# Interface edits in a nanobody directed at a VbhA domain protein

The target was an antitoxin VbhA domain-containing protein from Rhizobiaceae, possibly a single domain of it. Its binding site comprised two helical stretches and the short loop between them, where aromatic and aliphatic side chains lay among charged ones.

Target sequence: MSWKSKVIGCFGNVDSSSRTLDEGNARDLILEAKIAGASFEELEREMVWNLYRKGATREQMDKQIDHARRLWSPS

Starting nanobody (VHH) sequence: QVQLVESGGGLVQPGGSLRLSCVASGFSVSTLDSYYMGWFRQAPGKEREGLSLITVLGGGETSYSDSVKGRFTISRDNAKNTVYLQMNSLKPEDTAVYYCVAILGYGGRYYLYWGQGTQVTVSS

All structures and binding outcomes were computed, and none was measured. Numbering is sequential along each chain and follows no antibody scheme.

In the starting model, binder F40, L53, V101 and I103 gathered around target Y52, while CDR3 residues 109 to 112 met the helix bearing target R58 and D62. Each candidate was made from the running best and compared with it.

## L53K and I103V

L53K in CDR2 with I103V in CDR3 was strongly disfavored by the calculation. Binder L53 had rested against target V48, W49 and Y52, and binder I103 against Y52. The candidate could not be placed reliably, perhaps because lysine brought a charge into this hydrophobic patch.

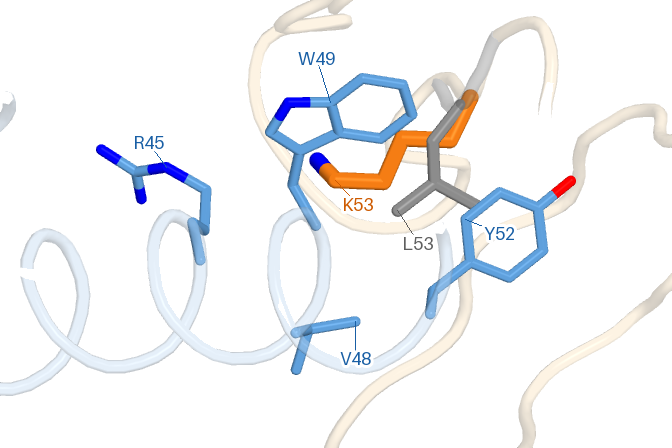
L53K laid onto the earlier pose, with the old side chain gray, the new one orange and target R45, V48, W49 and Y52 blue. In every panel, a dashed line is a polar contact in that particular model; the text goes by what most predictions agree on, which may be fewer bonds.

## E61Y, I103V and G107R

E61Y in CDR2, with I103V and G107R in CDR3, gave a predicted gain. Tyrosine kept the contact with target R45, where a ring could stack against the guanidinium group, and valine still reached target Y52. Binder position 107 made no lasting contact before or after, and framework R48 lost its hydrogen bond to the backbone of target G55. No edit could be credited alone, and all three entered the running best.

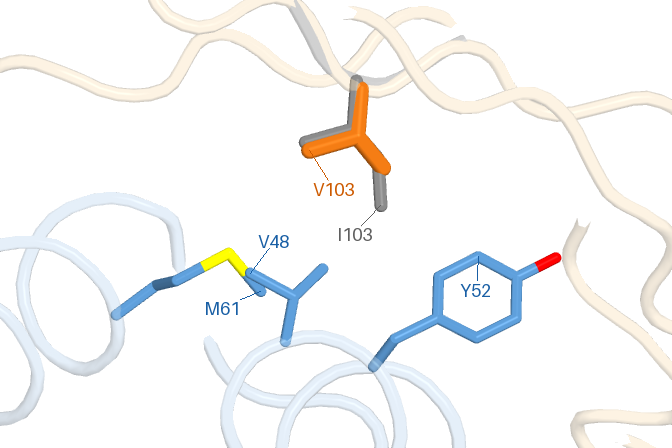
I103V with target V48, Y52 and M61.

## G38S, T55D and R109Y

A large predicted loss followed G38S, T55D and R109Y, one in each CDR. Binder G38 had grazed target Y52, T55 had leaned on target R45, and R109 had brushed target D62. No dependable pose emerged, although serine may have crowded the target tyrosine.

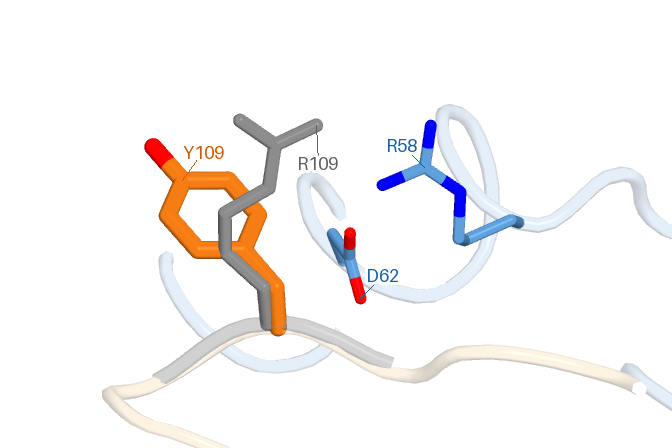
R109Y with target R58 and D62.

## Y36K, Y61W and Y111W

Y36K, Y61W and Y111W were predicted to destabilize the complex greatly. The binder tyrosines, in CDR1, CDR2 and CDR3, had touched target V48, R45 and, faintly, R58, respectively. The new arrangement was uncertain, but lysine was plausibly a poor substitute for a ring covering valine.

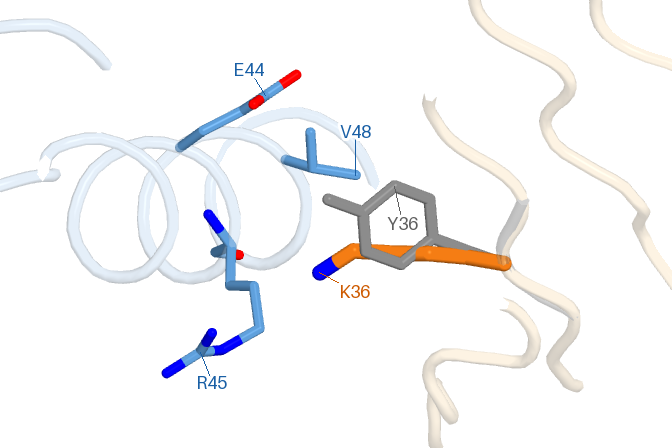
Y36K laid onto the earlier pose, with target E44, R45 and V48.

## Y61W, R109D and Y110V

The calculation heavily disfavored Y61W, R109D and Y110V. Binder Y110 had lain against target V48, M61, D62 and I65, with a hydrogen bond to E44 and a backbone hydrogen bond to D62. Valine lacks its reach and hydroxyl, and aspartate at binder position 109 may have repelled target D62. Without a credible pose, both explanations remained inferences.

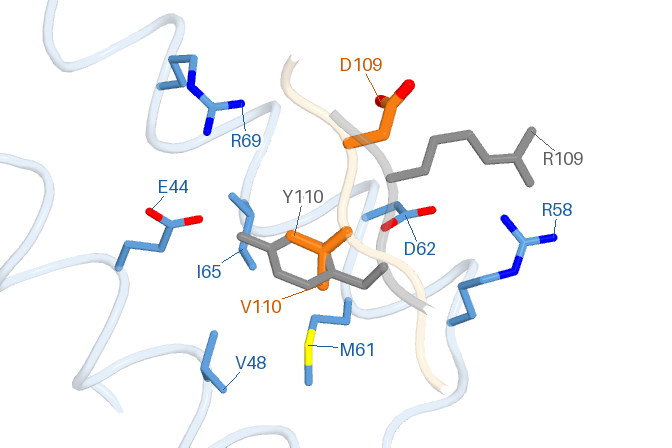
Y110V and R109D with target E44, V48, M61, D62 and I65.

## Y110R and L112V

The CDR3 pair Y110R and L112V produced a large predicted loss, and no binding geometry was established. Arginine put a charge where tyrosine had covered target V48, M61 and I65. Valine shortened the side chain that had lain along target R58, so either edit could have weakened the packing.

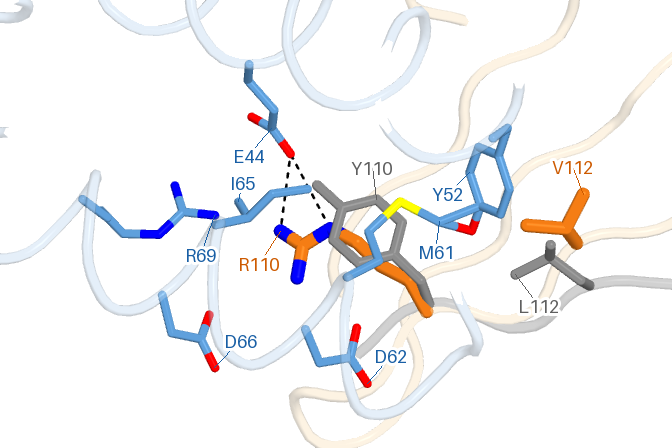
Y110R and L112V with target E44, Y52, M61, D62 and I65.

## Y36W, G108E and L112Y

Together, Y36W, G108E and L112Y were strongly disfavored by the calculation. Bulkier side chains replaced those touching target V48 and R58, and an acid replaced the CDR3 glycine that had skimmed target D62. Crowding or charge repulsion could explain why the binder found no settled position.

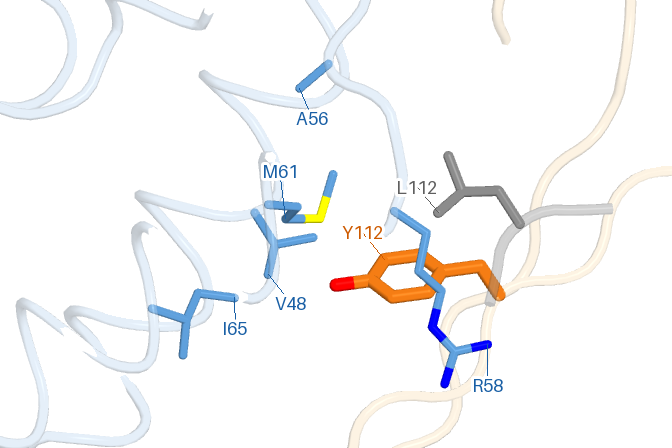
L112Y with target V48, A56, R58, M61 and I65.

## G58S and Y61S

G58S and Y61S, both in CDR2, were predicted to destabilize the complex. Binder position 58 had no stable contact in either form, while S61 still touched target R45. The smaller side chain probably covered the arginine less well, although replacing glycine could also have constrained the loop.

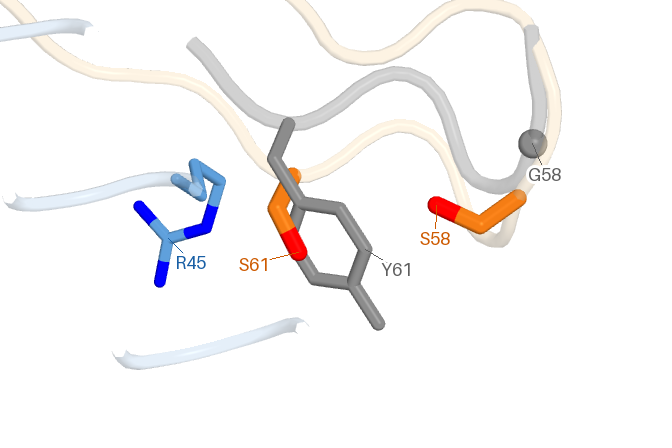
Y61S and G58S with target R45.

## Y36L, L53V and Y61F

Y36L, L53V and Y61F brought a large predicted loss. The first two trimmed binder side chains that together had covered target V48, W49 and Y52, and the third removed a hydroxyl from the ring beside target R45. The pose became unreliable, suggesting that shape mattered here as well as hydrophobicity.

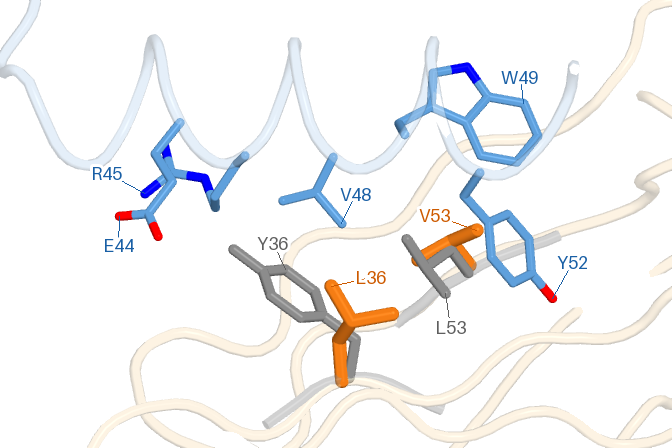
Y36L and L53V laid onto the earlier pose, with target R45, V48, W49 and Y52.

## S34R, Y61H and Y110N

The candidate carrying S34R, Y61H and Y110N was sharply disfavored by the calculation. Binder S34, in CDR1, had only grazed target E44, and Y61 had met target R45. An arginine might have paired with E44, but no trustworthy complex appeared. Asparagine was probably too small and polar to replace binder Y110 against target V48, M61 and I65.

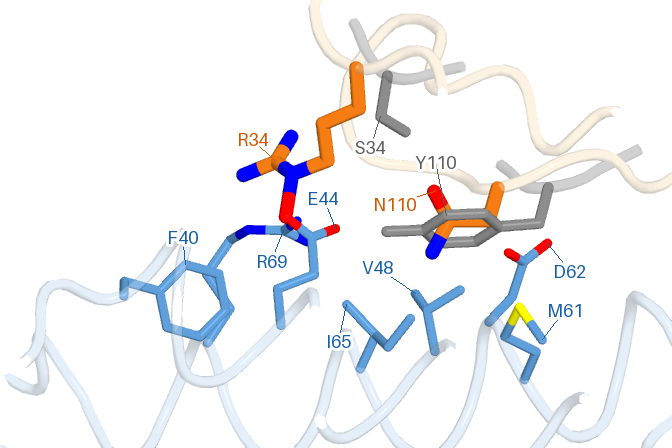
Y110N and S34R with target E44, V48, M61, D62 and I65.

## Y36F, L53M and Y61K

Y36F, L53M and Y61K were predicted to destabilize the complex severely, and its geometry was left unresolved. The first two were conservative changes over target V48, whereas the third set a positive charge beside target R45. Repulsion was a plausible cause, but could not be separated from altered packing.

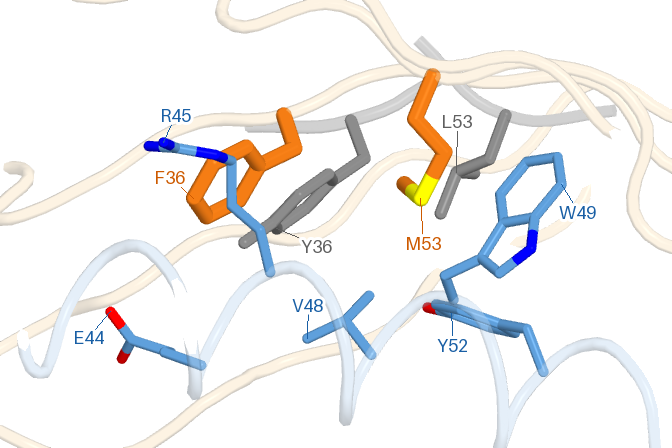
L53M and Y36F with target R45, V48, W49 and Y52.

## Y61E and V103F

Combining Y61E with V103F led to a large predicted loss and no convincing pose. Glutamate had been accommodated beside target R45 in the starting design. Suspicion therefore fell more on phenylalanine, which may have overfilled the space that binder V103 occupied against target Y52.

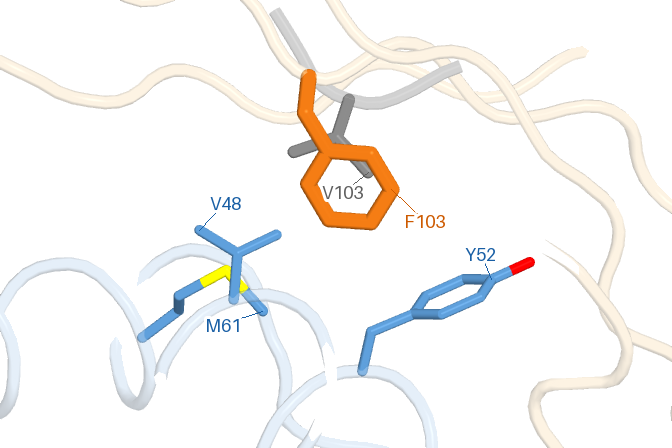
V103F with target V48, Y52 and M61.

## L32V, Y61D and V103I

The calculation disfavored L32V, Y61D and V103I. Binder position 32, in CDR1, made no persistent contact, D61 still met target R45, and I103 reached target V48 as well as Y52. However, binder T55 lost target R45 and binder Y110 lost target V48, hinting that the new side chains had displaced their neighbors.

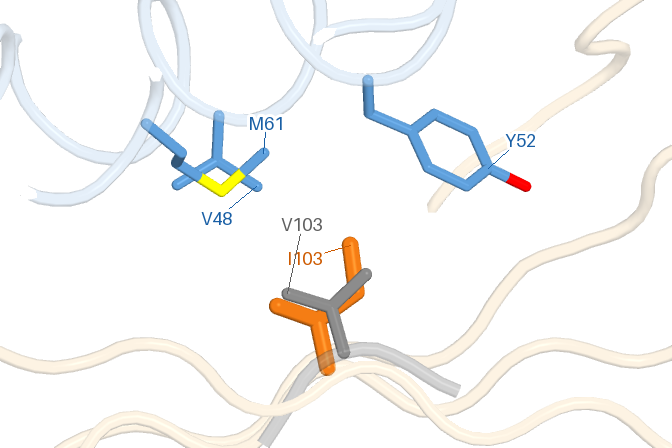
V103I with target V48, Y52 and M61.

## Y36A, G38L and R109N

For Y36A, G38L and R109N, the predicted loss was large. Alanine removed the ring over target V48, leucine added bulk beside target Y52, and asparagine removed a positive charge near target D62. A gap or a clash was conceivable, but the model was too uncertain to show either.

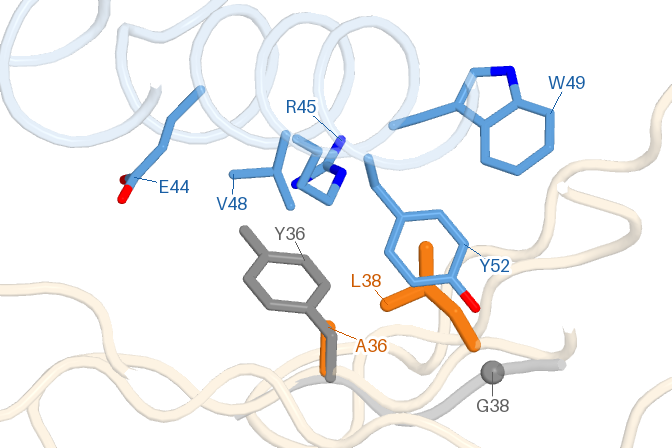
Y36A and G38L laid onto the earlier pose, with target R45, V48, W49 and Y52.

## S28T and G105K

S28T in CDR1 with G105K in CDR3 was strongly favored by the calculation. Neither position had made a steady contact, and T28 still made none. Binder K105, however, formed a salt bridge with target E44, despite lying near the like charge of target R69. Binder R109 also gained a salt bridge with target D66, and Y110 a backbone hydrogen bond to target R58. Lysine was the likelier contributor, perhaps by seating CDR3 against the acidic residues, though it was not tested alone. Both edits joined the running best.

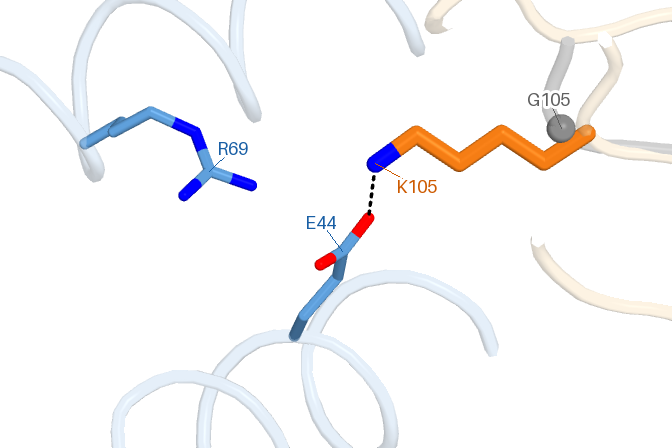
G105K with target E44 and R69.

## Y36F, Y61D and V103I

Y36F, Y61D and V103I were predicted to destabilize the complex greatly. Binder F36 added a contact with target R45, I103 added one with target V48, and D61 exchanged packing against R45 for a backbone hydrogen bond. Binder L53, T55 and S63 also gained hydrogen bonds to that arginine, while Y110 lost its backbone bond to target R58. These mostly added contacts did not readily explain the outcome.

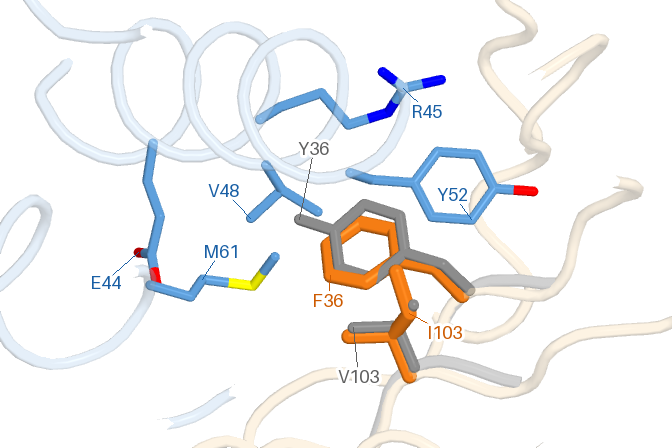
V103I and Y36F with target R45, V48, Y52 and M61.

## V103T and R109G

A large predicted loss accompanied V103T and R109G. Threonine, though shaped like valine, placed a hydroxyl in the nonpolar contact with target Y52. Glycine removed the side chain that had touched target D62 and paired with D66. Either change might account for the absence of a reliable pose.

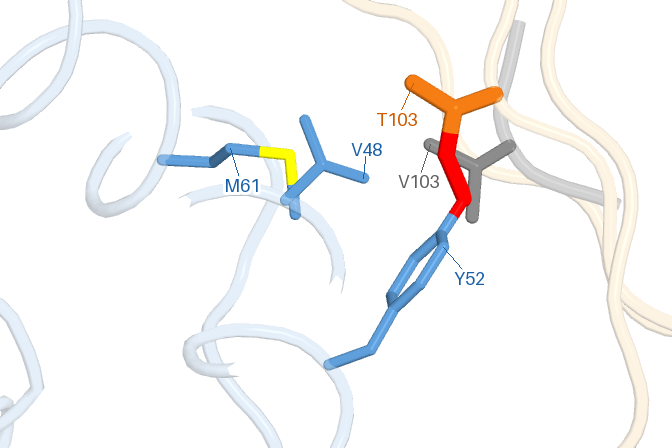
V103T with target V48, Y52 and M61.

## V101Y, Y110H and L112W

The CDR3 edits V101Y, Y110H and L112W were heavily disfavored by the calculation, and the binder's placement was unclear. Large rings replaced aliphatic side chains against target Y52 and R58, possibly crowding them. Histidine may also have failed to span target E44, V48, M61 and I65 as tyrosine had.

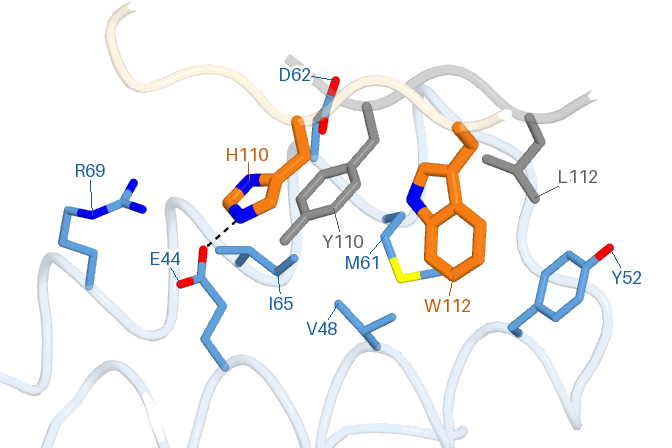
Y110H and L112W with target E44, V48, Y52, M61 and I65.

## The design carrying S28T, E61Y, I103V, G105K and G107R

The best design overall combined these five edits. It showed a large predicted gain over the start, and its interface was modelled with moderate confidence.

Final sequence: QVQLVESGGGLVQPGGSLRLSCVASGFTVSTLDSYYMGWFRQAPGKEREGLSLITVLGGGYTSYSDSVKGRFTISRDNAKNTVYLQMNSLKPEDTAVYYCVAVLKYRGRYYLYWGQGTQVTVSS

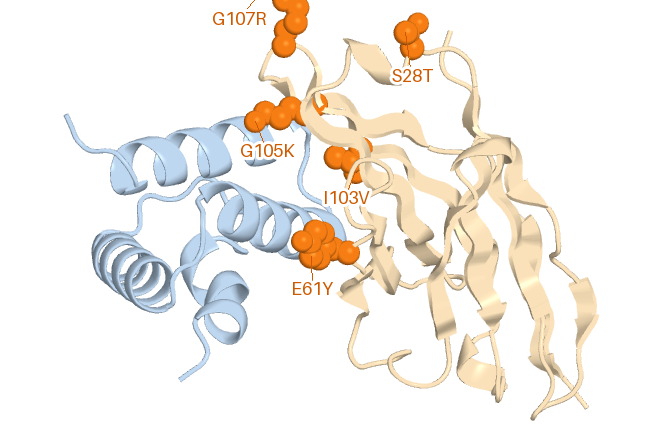
The whole final complex, with the target pale blue, the binder pale orange and the side chains that differ from the start as orange spheres.

The predictions favored a closely fitted hydrophobic center over target V48, W49 and Y52. The binder supplied it through tyrosine at 36, leucine at 53 and valines at 101 and 103, supported by framework F40 and S63 and by backbone hydrogen bonds involving W39 and S52. Tyrosine was preferred at binder position 61, beside target R45. Binder Y110 joined nonpolar packing to a hydrogen bond with target E44, and every candidate that replaced it showed a large predicted loss.

Around this center, the predictions favored positive side chains at binder positions 105 and 109, facing target E44 and D66, with binder Y111 and L112 against target R58. Because edits always came in groups, each preference remained an inference. On that evidence, the changes to avoid were charged or polar groups in the hydrophobic center, added bulk around target Y52, like charges facing target R45 or D62, and replacement of the binder tyrosines at 36, 61 and 110.